Nanobody design against a thioredoxin family protein

The target is a thioredoxin family protein from a Thermoplasmatota archaeon, possibly a single domain of it.

Target sequence: MNNTSKDHVSQITDESFRSFIKENNKVIVLCVRHNCPYCNQYLPIVSTIAQEMDDTSFAQINISKNKKTAKNLNIRIVPTLIIFQNGKVKKGIIGMKSKGTTEKEIRLAFANTFW

Starting nanobody, numbered sequentially along the chain: QVQLVETGGGLVQAGGSLRLSCATSGFSIEYSLLGWYRQAPGKERELVASIGAFGSTNYADSVKGRFTISRDNAKNTISLEMNSLKPDDTAVYYCNIKHPVYPGVDNWGQGTQVTVSS

Folding the sequences together gives this model.
Amino acid sequence: MNNTSKDHVSQITDESFRSFIKENNKVIVLCVRHNCPYCNQYLPIVSTIAQEMDDTSFAQINISKNKKTAKNLNIRIVPTLIIFQNGKVKKGIIGMKSKGTTEKEIRLAFANTFW
Amino acid sequence: QVQLVETGGGLVQAGGSLRLSCATSGFSIEYSLLGWYRQAPGKERELVASIGAFGSTNYADSVKGRFTISRDNAKNTISLEMNSLKPDDTAVYYCNIKHPVYPGVDNWGQGTQVTVSS
Repeated sequence: MNNTSKDHVSQITDESFRSFIKENNKVIVLCVRHNCPYCNQYLPIVSTIAQEMDDTSFAQINISKNKKTAKNLNIRIVPTLIIFQNGKVKKGIIGMKSKGTTEKEIRLAFANTFW
Repeated sequence: QVQLVETGGGLVQAGGSLRLSCATSGFSIEYSLLGWYRQAPGKERELVASIGAFGSTNYADSVKGRFTISRDNAKNTISLEMNSLKPDDTAVYYCNIKHPVYPGVDNWGQGTQVTVSS
């Protein structure tokens, strides 16, 4: 059974990005492109984490197709994972990381209450 | 190339008001964490106020109720409205943008002096 179901990681666009971030407390956005081997390797890892973090909303966005959001996030490198909480950017994780490292960085970012 | 320029500082009597502005360029502030800091002589730089992409704010206890941070993403500007100023608010005020993704890209302006006379 494939544990990388997309049902736990929403696909969002320039039109839905802002409402997704605003309407959810804890948010993880994975920035990707089409034809990106590291993105293809990382998405299953992120999807597994999404299945394990019930209190967090996970999404992915193709920055080649969604250039307004790419510009507004100042994204230049993929895969990049961005952590939001209560509408505030907490941290970015540039490049593919292990499941353990990714999960640890997410949990640390949510625990940190600095601005 | 990110640039930050603070304006609006000056000399004001205690109880007075000032509005600081920070013009930014070279960077979209849409989803950035934005802040104002201050540094008084002989003290370390301290956070005054921060604002998230959707208006969530955080204030130092010493300025709550007196200062208001705001952002205008269309104009790429950050503002700090300062009311009921006290001599203890005297400091150089700096705006700051924390880049959401790329560590080490914290940018500071040159600062603007605020002096509150008793």

Every structure and outcome here comes from prediction, and no binding has been measured.

1. The first design makes the replacements G35→A + P100→L in the starting nanobody, and it is inferior by the score. Binder P100, in CDR3, originally rests against target V89 and shares a main-chain hydrogen bond with target G92, while G35, in CDR1, has no persistent contact. The variant cannot be placed on the target with confidence. Proline may hold CDR3 in a shape suited to that hydrogen bond, but the added methyl at position 35 could also be responsible. The starting sequence remains the working design.

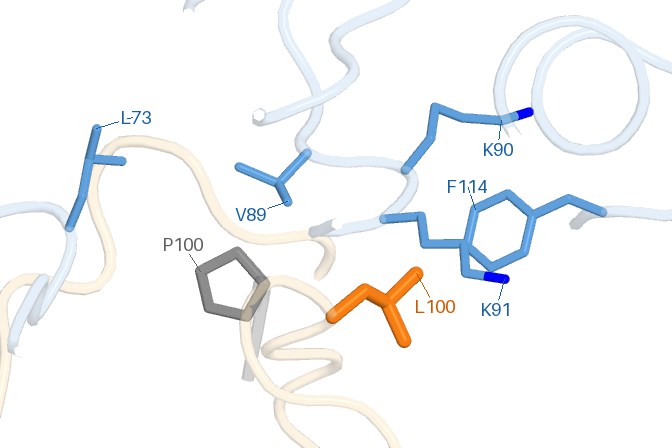
P100→L beside target V89, K90 and K91, with the old side chain in gray, the new one in orange and target residues in blue. These views use one predicted model apiece and draw its polar contacts as dashes; some don't hold up in repeat predictions, and the text doesn't count them.

2. With Y31→G + L33→A + G35→Y, all in CDR1, the modelled interface deteriorates sharply. Binder Y31 had lain against F17, N72 and L73 on the target's helices, and L33 against target W115. Glycine and alanine strip away most of that nonpolar surface, while tyrosine adds bulk where there was no side chain. No reliable binding mode emerges, and any of these replacements could contribute. All are dropped.

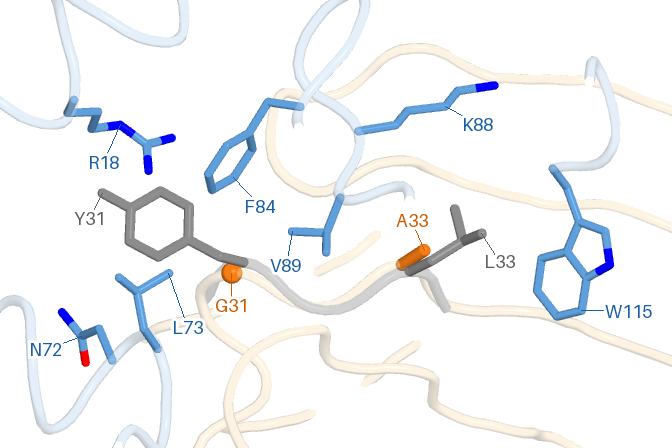
Y31→G + L33→A, laid onto the earlier design's pose, near target N72, L73, V89 and W115.

3. G52→Y + V101→I gives a design that is superior by the score. In CDR2, G52 only grazed target K88, whereas the tyrosine lies against both K88 and W115. An aromatic ring suits these neighbours, since it can cover the aliphatic stem of a lysine as well as meet an indole. In CDR3, isoleucine keeps valine's contacts with the target strand residues I82 and I94. The new contacts suggest a role for the tyrosine, although the replacements are not tested separately. Both enter the working design.

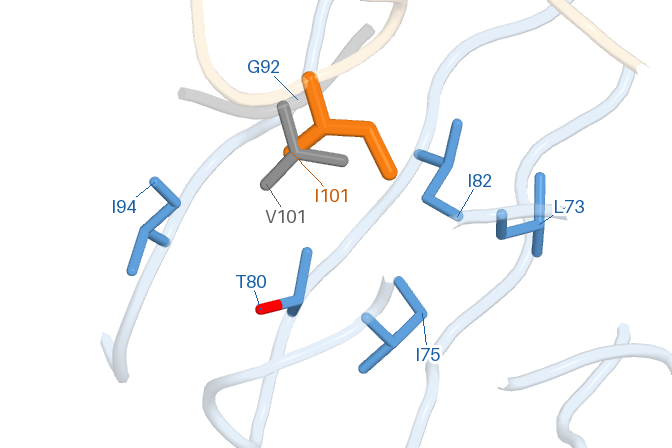
V101→I among target L73, I75, I82, G92 and I94.

4. The modelled interface improves with the single replacement S56→D. This CDR2 serine had no lasting contact with the target, but the aspartate reaches target K88 and forms a salt bridge. With binder Y52 already alongside that lysine, its positive charge now has a partner too, which is the likely source of the gain. D56 is carried forward.

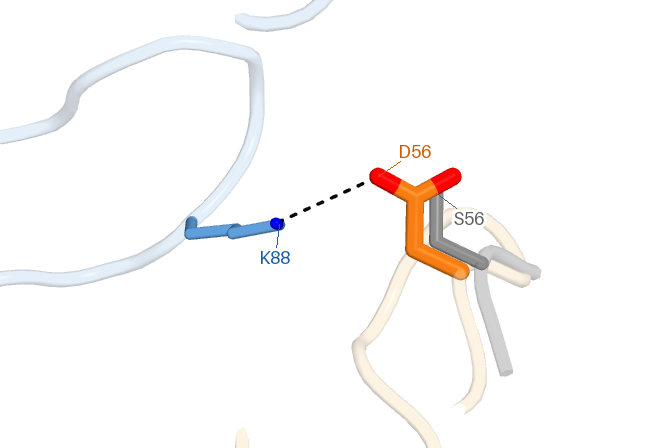
S56→D next to target K88.

5. Next come I101→E + Y102→I in CDR3, and the result is far inferior by the score. In the working design, I101 sits against target I82 and G92, while Y102 touches R76 and I94 and hydrogen-bonds to the R76 main chain. The variant has no dependable placement. Glutamate would bring a charge into a largely nonpolar site, and isoleucine lacks the tyrosine's hydroxyl and reach. Either could be costly, and neither is kept.

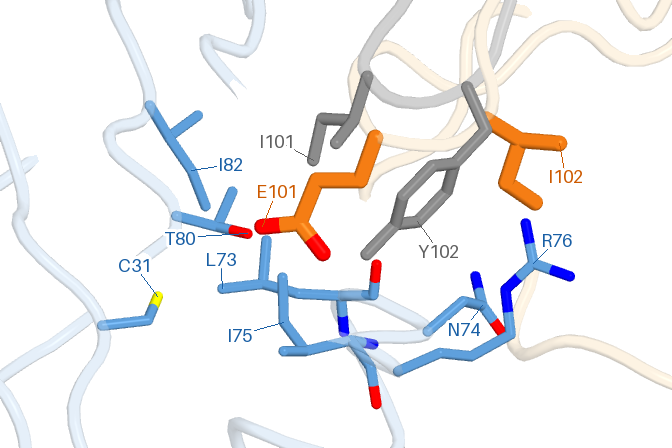
I101→E + Y102→I, laid onto the earlier design's pose, near target N74, I75, R76 and I82.

6. Y31→F + L33→I makes the modelled interface deteriorate. Phenylalanine retains the tyrosine's contacts with target F17, N72 and L73 but loses the one with R18. Binder position 33 has no steady partner here as either leucine or isoleucine. These are modest differences for a clear decline, and the contacts do not really explain it. The working design stays as it was.

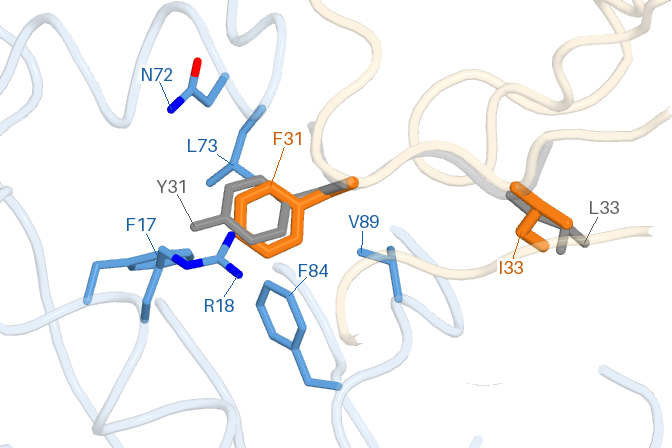
Y31→F + L33→I with target F17, R18, N72 and L73.

7. The CDR2 pair A53→G + N58→K proves superior by the score. Position 53 remains marginal, brushing target R18 and G87 as alanine and G87 and K88 as glycine. The longer lysine at 58 reaches target W115, which the asparagine did not. Elsewhere, binder E30 gains a hydrogen bond to N72, L33 meets F114, and Y52 hydrogen-bonds to the V89 main chain. The nanobody seems to settle more closely, perhaps through the freedom of glycine, the reach of lysine or both. The pair joins the working design.

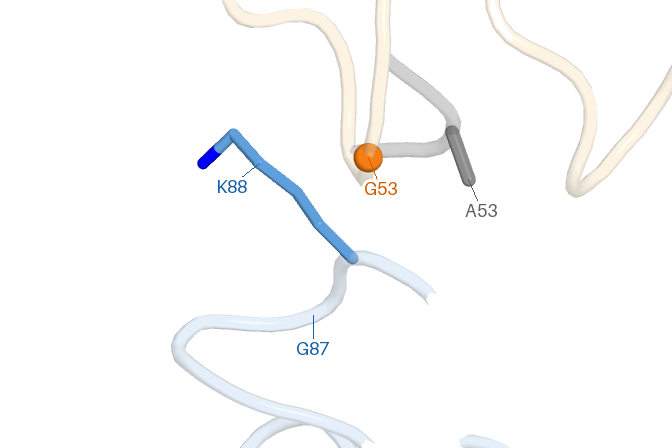
A53→G beside target G87 and K88.

8. G53→A + K58→N + I101→V restores the starting residues at these positions, and the design is inferior by the score. A53 just skims target G87, and N58 no longer reaches W115. The contacts recently gained by binder E30, L33 and Y52 also disappear, which supports linking them to the CDR2 pair. Valine touches target I82, G92 and I94, where isoleucine in the current model touches only I82, so the decline is not obviously a loss of packing there. G53, K58 and I101 stay.

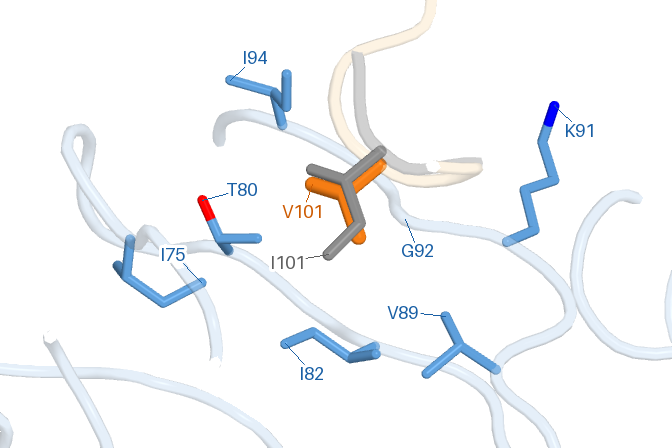
I101→V near target I82, G92 and I94.

9. With Y31→F + G55→D, the design is essentially unchanged by the score. F31 keeps target F17, N72 and L73 and adds I21 and F84, a nonpolar setting that ought to suit a ring without a hydroxyl. Position 55, in CDR2, makes no sustained contact as glycine or aspartate. The extra packing may be worth little, or the aspartate may offset it; this design cannot distinguish the two. Neither replacement is adopted.

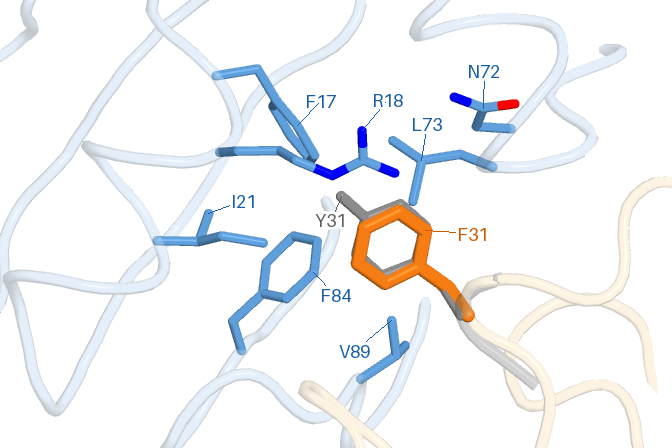
Y31→F among target F17, I21, N72, L73 and F84.

10. Under Y31→F + L33→I + H99→S, the modelled interface improves greatly. F31 extends the tyrosine's contacts with target F17, N72 and L73 to I21, F84 and V89, filling a hydrophobic pocket between helices and strands. The other replacements reduce contact: I33 only grazes W115, where leucine lay against F114 and W115, and S99, in CDR3, gives up histidine's faint touch on L73 and N74. Main-chain atoms of the target gain hydrogen bonds, N72 from binder S28, F114 from K58 and G92 from the P100 main chain, although binder F54 leaves R18.

The same CDR1 pair fared poorly in design 6, before G53 and K58 were present, and F31 brought no net gain in design 9. The benefit therefore seems to depend on the combination. A smaller residue at 99 may let the binder seat more snugly, but it is never tested alone. All three replacements pass into the working design.

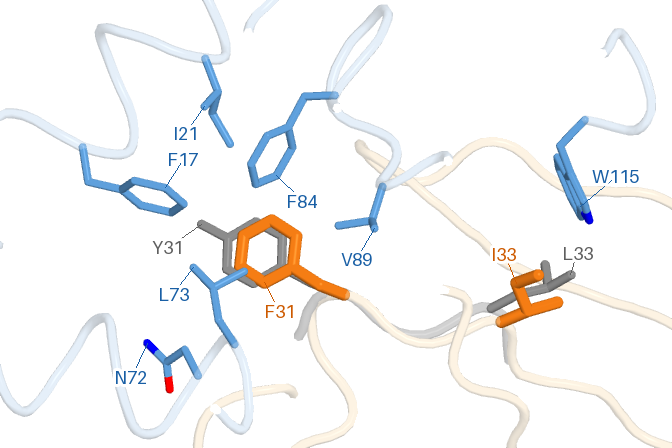
Y31→F + L33→I with target F17, I21, L73, F84, V89 and W115.

11. S50→L, in CDR2, is markedly inferior by the score. Both side chains contact target W115, but with leucine, binder F31 loses I21 and F84, and Y52 loses its hydrogen bond to V89. Binder F31 and F54 now touch R18, and E30 leans on N72. The larger side chain probably lacks room beside the tryptophan and nudges the binder out of its best seating. Serine is retained.

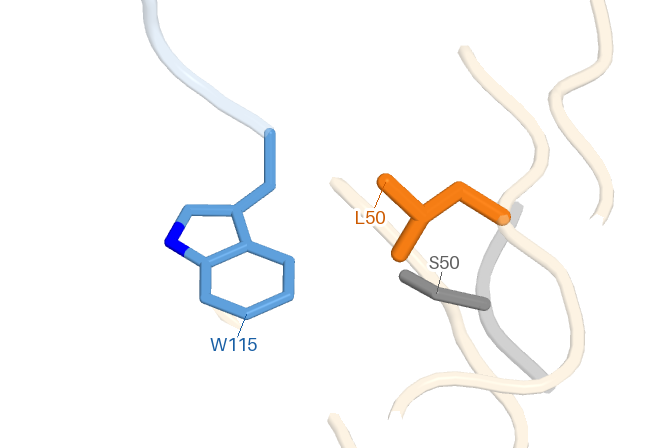
S50→L against target W115.

12. The modelled interface deteriorates badly with F31→I. Isoleucine holds on to target L73 and V89 but loses F17, I21, N72 and F84. As this is the only replacement, hydrophobicity alone is evidently insufficient here: a short, branched side chain apparently cannot span the pocket as the flat ring does. F31 stays.

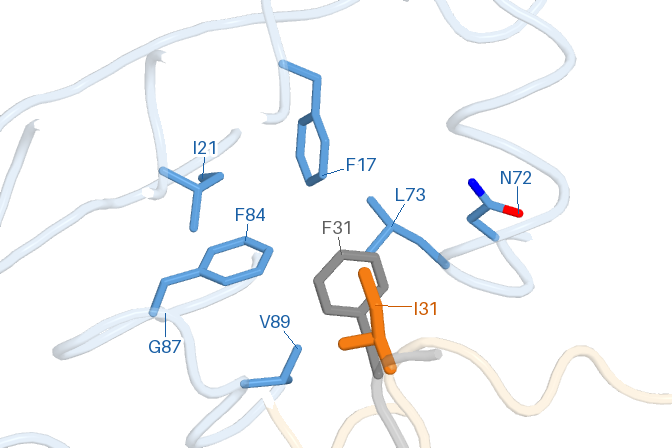
F31→I among target F17, I21, L73, F84 and V89.

13. I51→V leaves the score about level. This CDR2 residue makes only glancing contact with target W115 in either form, so removing one carbon appears to matter little to the interface. The working design keeps isoleucine.

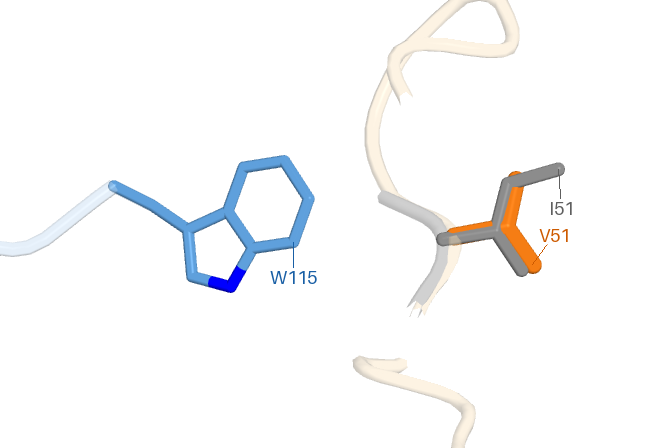
I51→V near target W115.

14. The design carrying Y52→I + G53→F is much inferior by the score. I52 still touches target K88 and W115 but cannot make the tyrosine's hydrogen bond to V89. F53 adds packing against G87, K88 and V89, and binder E30 rests on N72, yet D56 loses its packing on K88 and K58 its hydrogen bond to F114. The missing hydroxyl, crowding by the new ring or both may unsettle CDR2. The replacements are discarded.

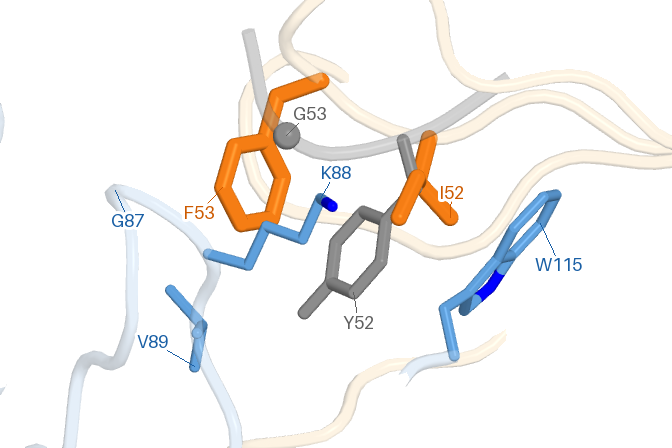
Y52→I + G53→F beside target G87, K88, V89 and W115.

15. On its own, Y52→T causes a large deterioration of the modelled interface. Threonine has a hydroxyl, but on a much shorter side chain, and it keeps none of the tyrosine's contacts with target K88, V89 and W115. Binder F54 also leaves I21 and K22, and D56 stops packing on K88. Binder Y102 picks up contact with I75 and hydrogen bonds to T80 and the I77 main chain, without making up the loss. The pattern suggests that Y52 anchors CDR2 and that the binder shifts without it. Tyrosine is kept.

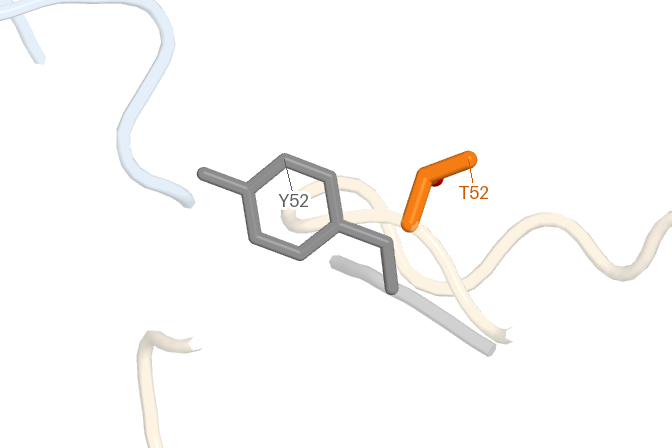
Y52→T, with the earlier binder laid onto the new pose and no target residue near enough to be drawn.

16. F31→L + K58→W comes out far inferior by the score. Of the phenylalanine's partners, leucine keeps only target F17 and L73. The tryptophan finds no stable contact, giving up lysine's packing on W115 and hydrogen bond to F114. Binder Y52 loses W115 and its bond to V89, and S28 loses its bond to the N72 main chain, while E30 and F54 come to rest on N72 and R18 respectively. The poorly filled pocket recalls design 12, though both replacements may contribute. Neither is carried forward.

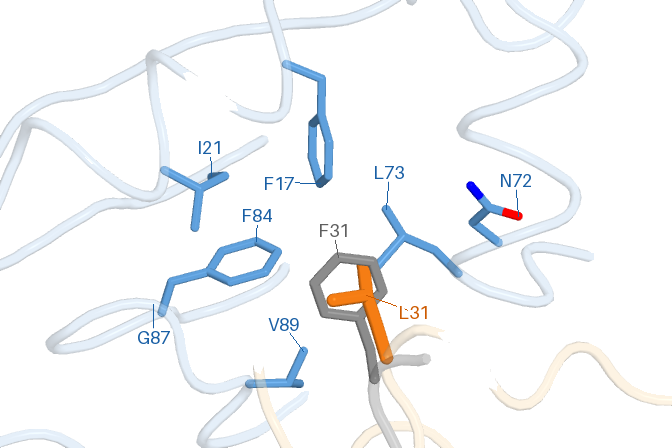
F31→L among target F17, I21, L73, F84 and V89.

The best overall is design 10, which is far superior to the start by the score and has a confidently predicted interface. It carries Y31→F + L33→I + G52→Y + A53→G + S56→D + N58→K + H99→S + V101→I.

Final sequence: QVQLVETGGGLVQAGGSLRLSCATSGFSIEFSILGWYRQAPGKERELVASIYGFGDTKYADSVKGRFTISRDNAKNTISLEMNSLKPDDTAVYYCNIKSPIYPGVDNWGQGTQVTVSS

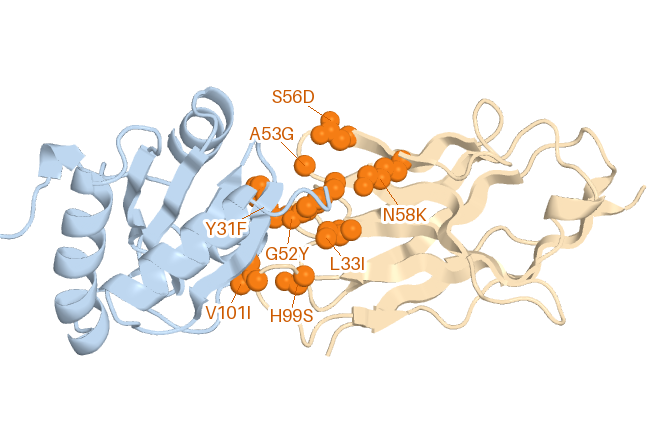
The whole final complex, with the target in pale blue, the binder in pale orange and side chains that differ from the start as orange spheres.

For this target, the predictions favor two aromatic anchors on the binder. Phenylalanine at 31 fills the pocket formed by target F17, I21, L73, F84 and V89, and tyrosine at 52 lies against K88 and W115 while hydrogen-bonding to the V89 main chain. Around them, the preferred design has an aspartate at 56 to pair with K88, a lysine at 58 to reach F114 and W115, and small residues at 50, 53 and 99, with the most direct evidence at 50. In CDR3, it keeps P100 against V89 and G92, a nonpolar residue at 101 against I82, and Y102 bonded to the main chain of N74 and R76. Binder F27, S28, E30 and F54 complete the interface around target N74, N72, R18 and I21, though they are never varied.

The predictions argue against aliphatic substitutes at 31, a short side chain at 52 and added bulk at 50. Less certainly, because these come with other replacements, they disfavor large rings at 53 or 58, a charge at 101, and the loss of P100 or Y102.